Client: The target is bacterial nucleoside 2-deoxyribosyltransferase: MYFQIIMPVGSNPDAVRKQAMIQGITEFTAIKPHFPRYATEDPVFNLQATLQNLKGASFVLADLSLERPSCYYELGLAEALGKPVYLIAEESTDIHQTASRRLVRFYRGDEEFKNLITKILAEGVGSWENS

The starting nanobody, numbered sequentially along its chain, is: QVQLQESGGGLVQAGGSLRLSCAASGSIFDIYFMGWYRQAPGKLRELVAAIIKGGLTAYADSVKGRFTISRDNAKNTVYLQMNSLKAEDTAVYYCNAFLRVGDEPSLYWGQGTQVTVSS

Co-folded model of the target and the binder:
């Protein structure tokens, strides 16, 4: 059981720290984060793998910070597949056109980030049906 | 076999308090997560409060400062202390738990307990 993360990883000094905070929070939940791959690991975008990862995810968490076109592209795929999506961004981030644009939740700093991740995990778990 | 049993619901006047309990029974190896959710007629089920293994808690904005979630690990029981109750808190309250009895964790839901806040 996992949730898919969409976030900026390339040219992002915060990527490792944010991933570590998510991993630390989820360590005790048995709900596994699925992080995006770095371009240095797989420089060719793989649409089939991306779709399979989105289809298998219980929900999707998208951090729209840094306004990356690739993050919006993957978010659009998740929305088209009908996945539950949770949108976050650093305070002052401009949010571009998306189906769930008005539902974006902003955070400032690591403490707000961690509190928001914890809340989203609880909401995502609450949307699962027993079976 | 796991069962979650909610208790403590009922009728209360606005401004009053209730304490909900949810006891998990069965041959439980580990509990990762316990939460309270509520559903009012004609509305979607929403998060009220949750507690994660390791002590992290989450609250809906509408209840923050009024409700407190806690857990008794010895009894596999989660509590929701609800203070300063309002008419808009009227709902069926459901407990859930993400827990393991064998190799894989599963999500379990309680039957629900009615909370009615009269003005």
């Amino acid at each position: 059981m996992y949730f898919q993360i969409i976030m900026p990883v390339g040219s992002n000094p915060d990527a490792v720290r944010k991933q570590a905070m998510i991993q630390g929070i989820t360590e005790f939940t048995a709900i596994k984060p699925h992080f995006p791959r770095y371009a240095t690991e797989d420089p060719v975008f793989n649409l089939q793998a991306t779709l399979q990862n989105l289809k298998g995810a219980s929900f999707v968490l998208a951090d729209l910070s840094l306004e990356r076109p690739s993050c919006y592209y993957e978010l659009g795929l998740a929305e088209a597949l009908g996945k539950p999506v949770y949108l976050i961004a650093e305070e002052s981030t401009d949010i571009h056109q998306t189906a769930s644009r008005r539902l974006v939740r902003f955070y400032r700093g690591d403490e707000e980030f961690k509190n928001l991740i914890t809340k989203i995990l609880a909401e995502g778990v609450g949307s699962w049906e027993n079976s | 076999q796991v069962q979650l049993q909610e208790s403590g619901g009922g009728l209360v006047q606005a401004g009053g308090s209730l304490r909900l309990s949810c006891a998990a029974s069965g041959s439980i190896f580990d509990i990762y997560f316990m939460g309270w959710y509520r559903q009012a007629p004609g509305k979607l089920r929403e998060l009220v409060a949750a507690i994660i293994k390791g002590g992290l808690t989450a609250y809906a904005d509408s209840v923050k400062g009024r409700f407190t979630i806690s857990r008794d690990n010895a009894k596999n029981t989660v509590y929701l202390q609800m203070n300063s109750l309002k008419a808009e808190d009227t709902a069926v309250y459901y407990c859930n738990a993400f827990l393991r009895v064998g190799d894989e964790p599963s999500l379990y839901w309680g039957q629900g307990t009615q909370v009615t806040v009269s003005s």

Consultant: All structures and binding effects here are predictions, as none of these binders has been made or assayed.

Client: What does F to L at binder position 98 do?

Consultant: The mutant ranks worse than the starting design, which remains our reference. In CDR3, F98 rests against target M1, T29, A30 and I31. Leucine may be too small for that patch, though the mutant cannot be placed reliably.

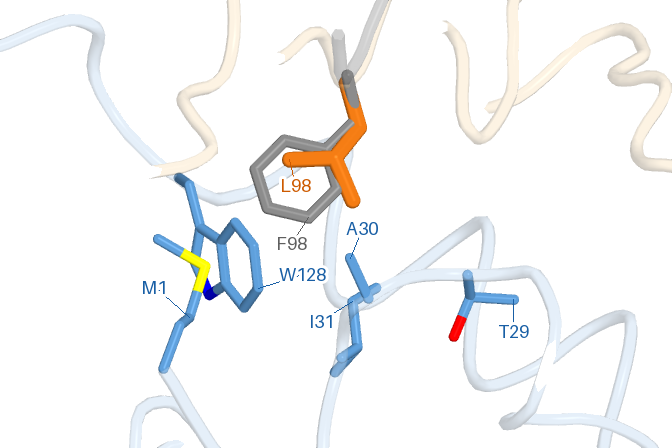
F to L at position 98, overlaid on the reference pose near target M1, T29, A30 and I31, with the old side chain gray, the new orange and target residues blue. Only one of the repeated predictions is pictured each time, with dashes for its possible hydrogen bonds; only those that persist from model to model count as bonds in the text.

Client: And T to V at position 57 with A to V at 58?

Consultant: This scores far below the reference. In CDR2, T57 grazes target T118, while A58 sits against T118 and K119. A branched valine at 58 might crowd that helix, but the new pose is uncertain and either mutation could be responsible.

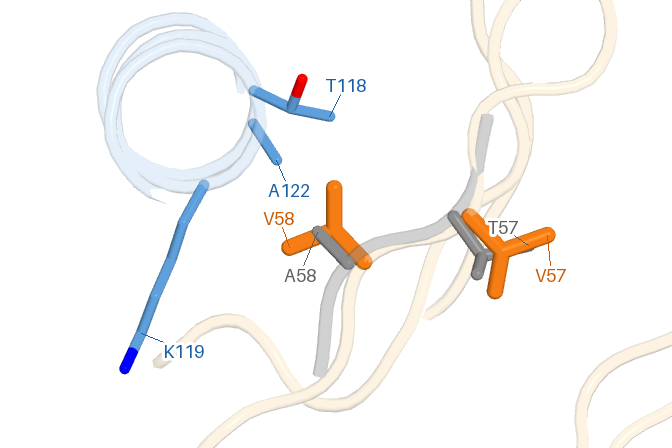
T to V at 57 and A to V at 58, on the reference pose beside target T118 and K119.

Client: What about L to E at position 56 with L to N at 107?

Consultant: The pair is predicted to diminish binding sharply. Binder L56 meets target I25, and binder L107 meets target V125 and W128. Polar replacements probably suit these greasy surfaces poorly, although no dependable pose shows it.

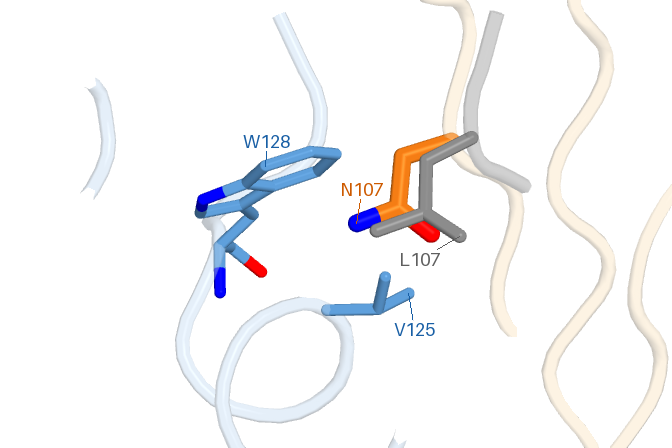
L to N at 107, on the reference pose beside target V125 and W128.

Client: Y to F at position 32 with F to G at 33?

Consultant: It ranks far worse. In CDR1, Y32 lies against target F28, T29 and A30, and F33 against target A122 and V125. Losing a whole side chain plausibly costs more than losing a hydroxyl, but the effects are not separated and the mutant's placement is unclear.

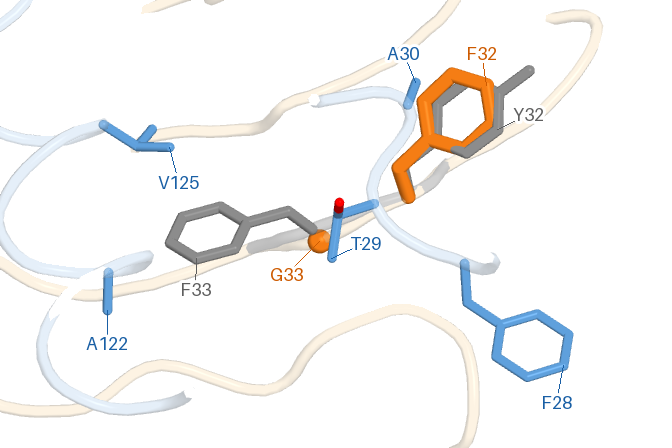
Y to F at 32 and F to G at 33, on the reference pose near target F28, T29, A30, A122 and V125.

Client: I to L at position 52 with L to W at 56?

Consultant: The modelled interface improves, and this becomes the reference. Binder residue 52 trades target T29 for I25 and T118. Residue 56 keeps target I25, adds G24 and K114, and hydrogen-bonds to the G24 backbone. Tryptophan's broad ring and NH donor seem suited to this site, though neither mutation earns sole credit. Elsewhere, the backbone of binder Y59 gains a hydrogen bond to target N115, while binder Y37 loses its bond to target A122.

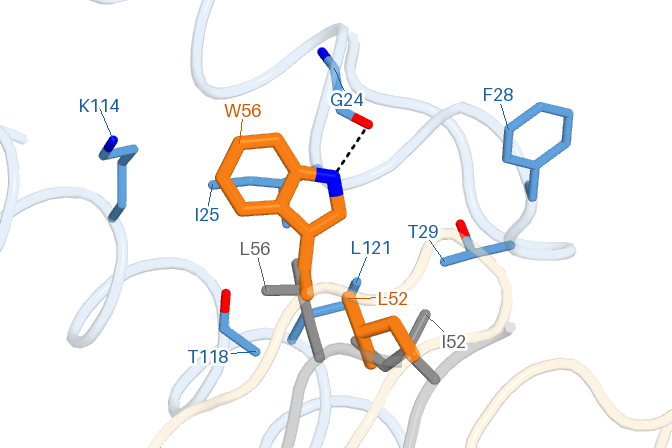
I to L at 52 and L to W at 56, with target G24, I25, T29, K114 and T118.

Client: G to R at position 54?

Consultant: The ranking is about level, so the reference stays. Binder G54 only brushes target F28, whereas arginine contacts and hydrogen-bonds to target E129. The pose is different, so those bonds may belong to an alternative fit of similar quality.

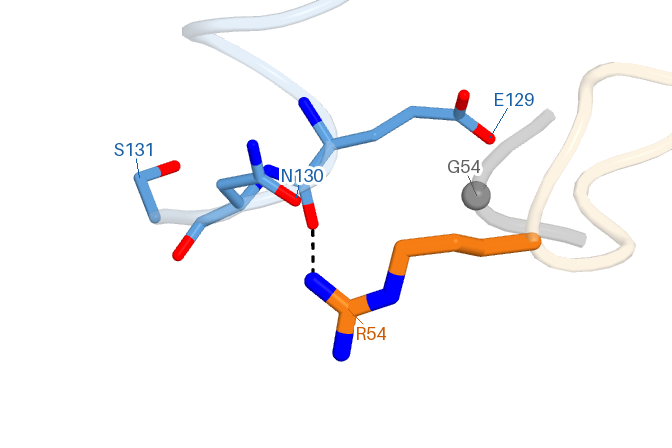
G to R at 54 near target E129, with the old binder overlaid on the new pose.

Client: W to L at position 56 with A to V at 58?

Consultant: That is expected to reduce affinity. Binder L56 touches target T118, giving up tryptophan's contacts and hydrogen bond. Binder V58 keeps target T118 and K119 but loses N115. The pose shifts and binder L52 leaves target I25 and T118, suggesting that these CDR2 residues fit as a unit.

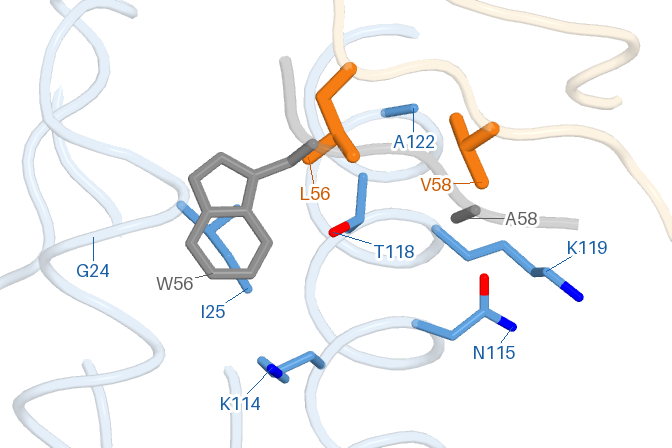
W to L at 56 and A to V at 58, with target G24, I25, N115, T118 and K119.

Client: Y to H at position 32 with T to L at 57?

Consultant: The mutant scores far below the reference. Binder Y32 covers target T29 and A30, and binder T57 skims target N115 and T118. Histidine may cover less, or leucine may disturb CDR2; without a trustworthy pose, both are guesses.

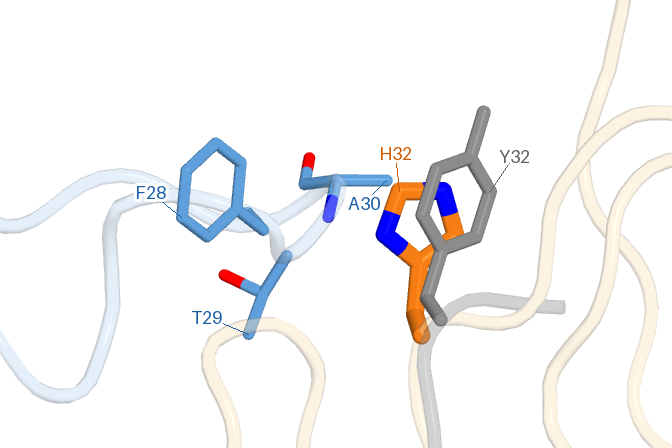
Y to H at 32, on the reference pose beside target F28, T29 and A30.

Client: Y to I at position 32 with L to R at 107?

Consultant: The modelled interface deteriorates. Binder I32 retains target T29 and A30. Binder R107 hydrogen-bonds to the backbone of target A122, as binder Y37 does again, but leucine's contact with target V125 and backbone bond to E129 disappear. The new bonds may not repay that loss.

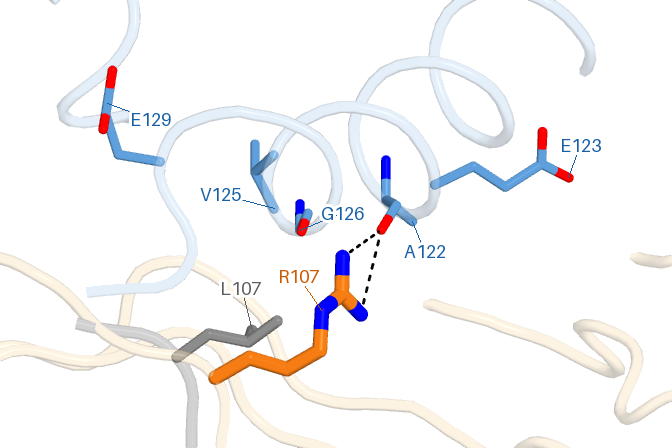
L to R at 107, with target A122, V125 and E129.

Client: F to L at position 33?

Consultant: This is predicted to boost binding, and it is carried into the new reference. Leucine keeps target A122 and lets go of V125. Meanwhile, binder Y37 regains its hydrogen bond to the A122 backbone, and binder L47 its contact with A122. The smaller side chain perhaps lets the framework settle against that helix.

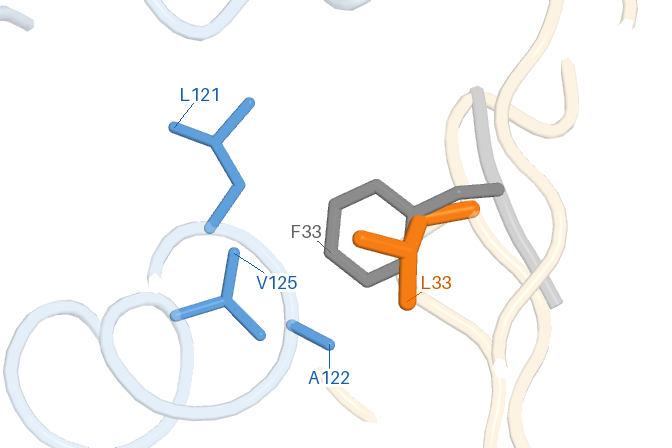
F to L at 33, with target L121, A122 and V125.

Client: L to I at position 33 with K to M at 53?

Consultant: Predicted binding hardly changes, and neither is kept. Binder residue 33 still meets target A122, and 53 still meets target F28. Methionine probably offers that ring much the same surface as lysine's hydrocarbon stem.

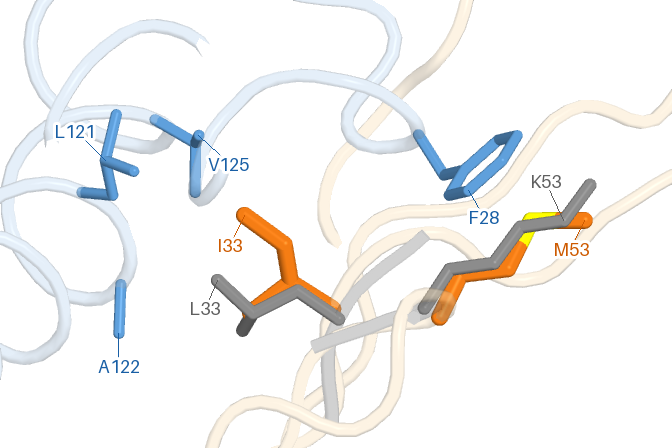
L to I at 33 and K to M at 53, with target F28 and A122.

Client: P to W at position 105?

Consultant: It ranks far worse. Binder P105 only grazes target M1. Tryptophan reaches target A30, and binder L33 gains target V125, but binder L47, L52 and F98 lose target A122, I25 and I31, respectively. The added bulk, or the loss of proline's rigidity, may unseat the wider interface.

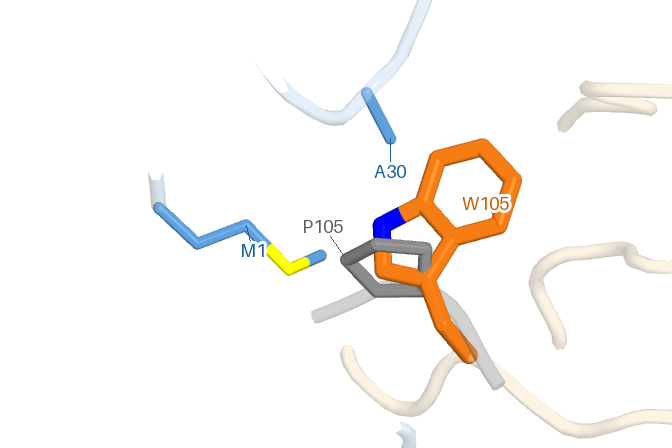
P to W at 105, with target M1 and A30.

Client: Y to F at position 59?

Consultant: It scores about level with the reference, which stands. Both residues hydrogen-bond to target N115 through their backbone, so the hydroxyl appears dispensable.

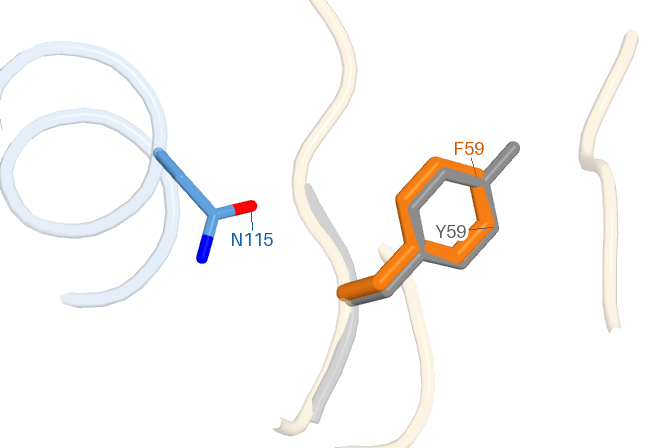
Y to F at 59, with target N115.

Client: F to T at position 29 with W to L at 56?

Consultant: Together they are expected to reduce affinity. Binder residue 29 has no steady target contact either way. Binder L56 holds target I25 but loses G24 and K114, along with the hydrogen bond. Tryptophan's removal is the likelier cause, though residue 29 could help shape CDR1.

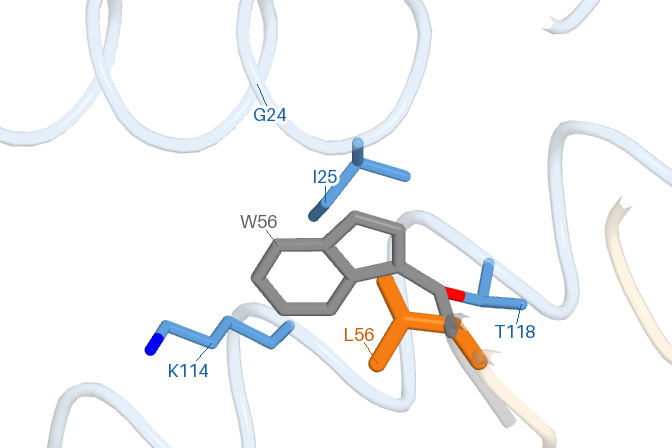
W to L at 56, with target G24, I25 and K114.

Client: L to V at position 52 with Y to F at 59?

Consultant: The ranking is essentially unchanged, so neither is adopted. Valine only brushes target I25, T29 and T118, where leucine sits snugly, and binder F59 keeps the backbone bond to target N115. Binder L33 gains target L121, which might compensate.

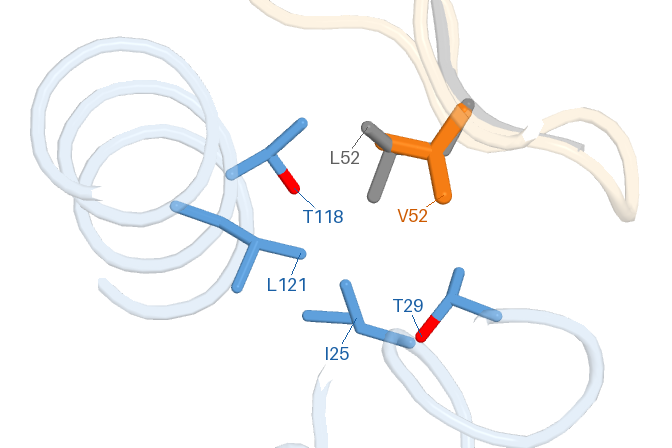
L to V at 52, with target I25, T29, T118 and L121.

Client: Which design is best overall?

Consultant: The one carrying F to L at position 33, I to L at 52 and L to W at 56. It ranks far better than the start, with a confidently predicted interface: QVQLQESGGGLVQAGGSLRLSCAASGSIFDIYLMGWYRQAPGKLRELVAAILKGGWTAYADSVKGRFTISRDNAKNTVYLQMNSLKAEDTAVYYCNAFLRVGDEPSLYWGQGTQVTVSS

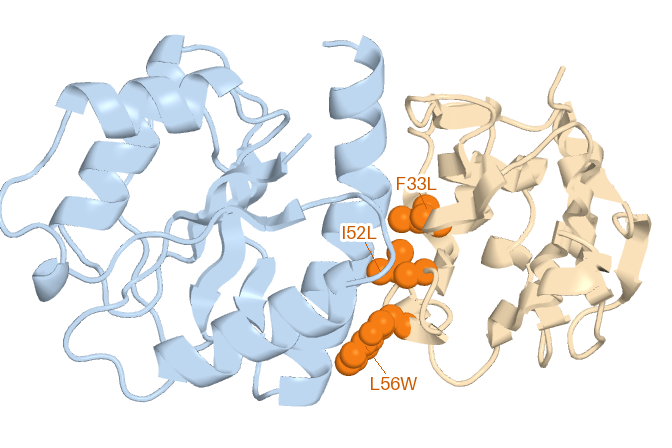
The final complex, with the target pale blue, the binder pale orange and side chains that differ from the start as orange spheres.

Client: What does this target want from a binder?

Consultant: The predictions favor hydrophobic coverage supported by hydrogen bonds involving the backbone. On the binder, that means tryptophan at 56 against target G24, I25 and K114, leucine or isoleucine at 33 against target A122, and leucine or valine at 52. Binder Y32, F98 and L107 supply aromatic and aliphatic cover for target T29 to I31, V125 and W128, while framework Y37 and L47 hold target A122. Binder position 53 tolerates methionine, and 59 phenylalanine.

They disfavor leucine at 98 and tryptophan at 105. Less certainly, since these mutations come in pairs, they also argue against glycine at 33, leucine or glutamate at 56, polar residues at 107, and replacing binder Y32, T57 or the small A58.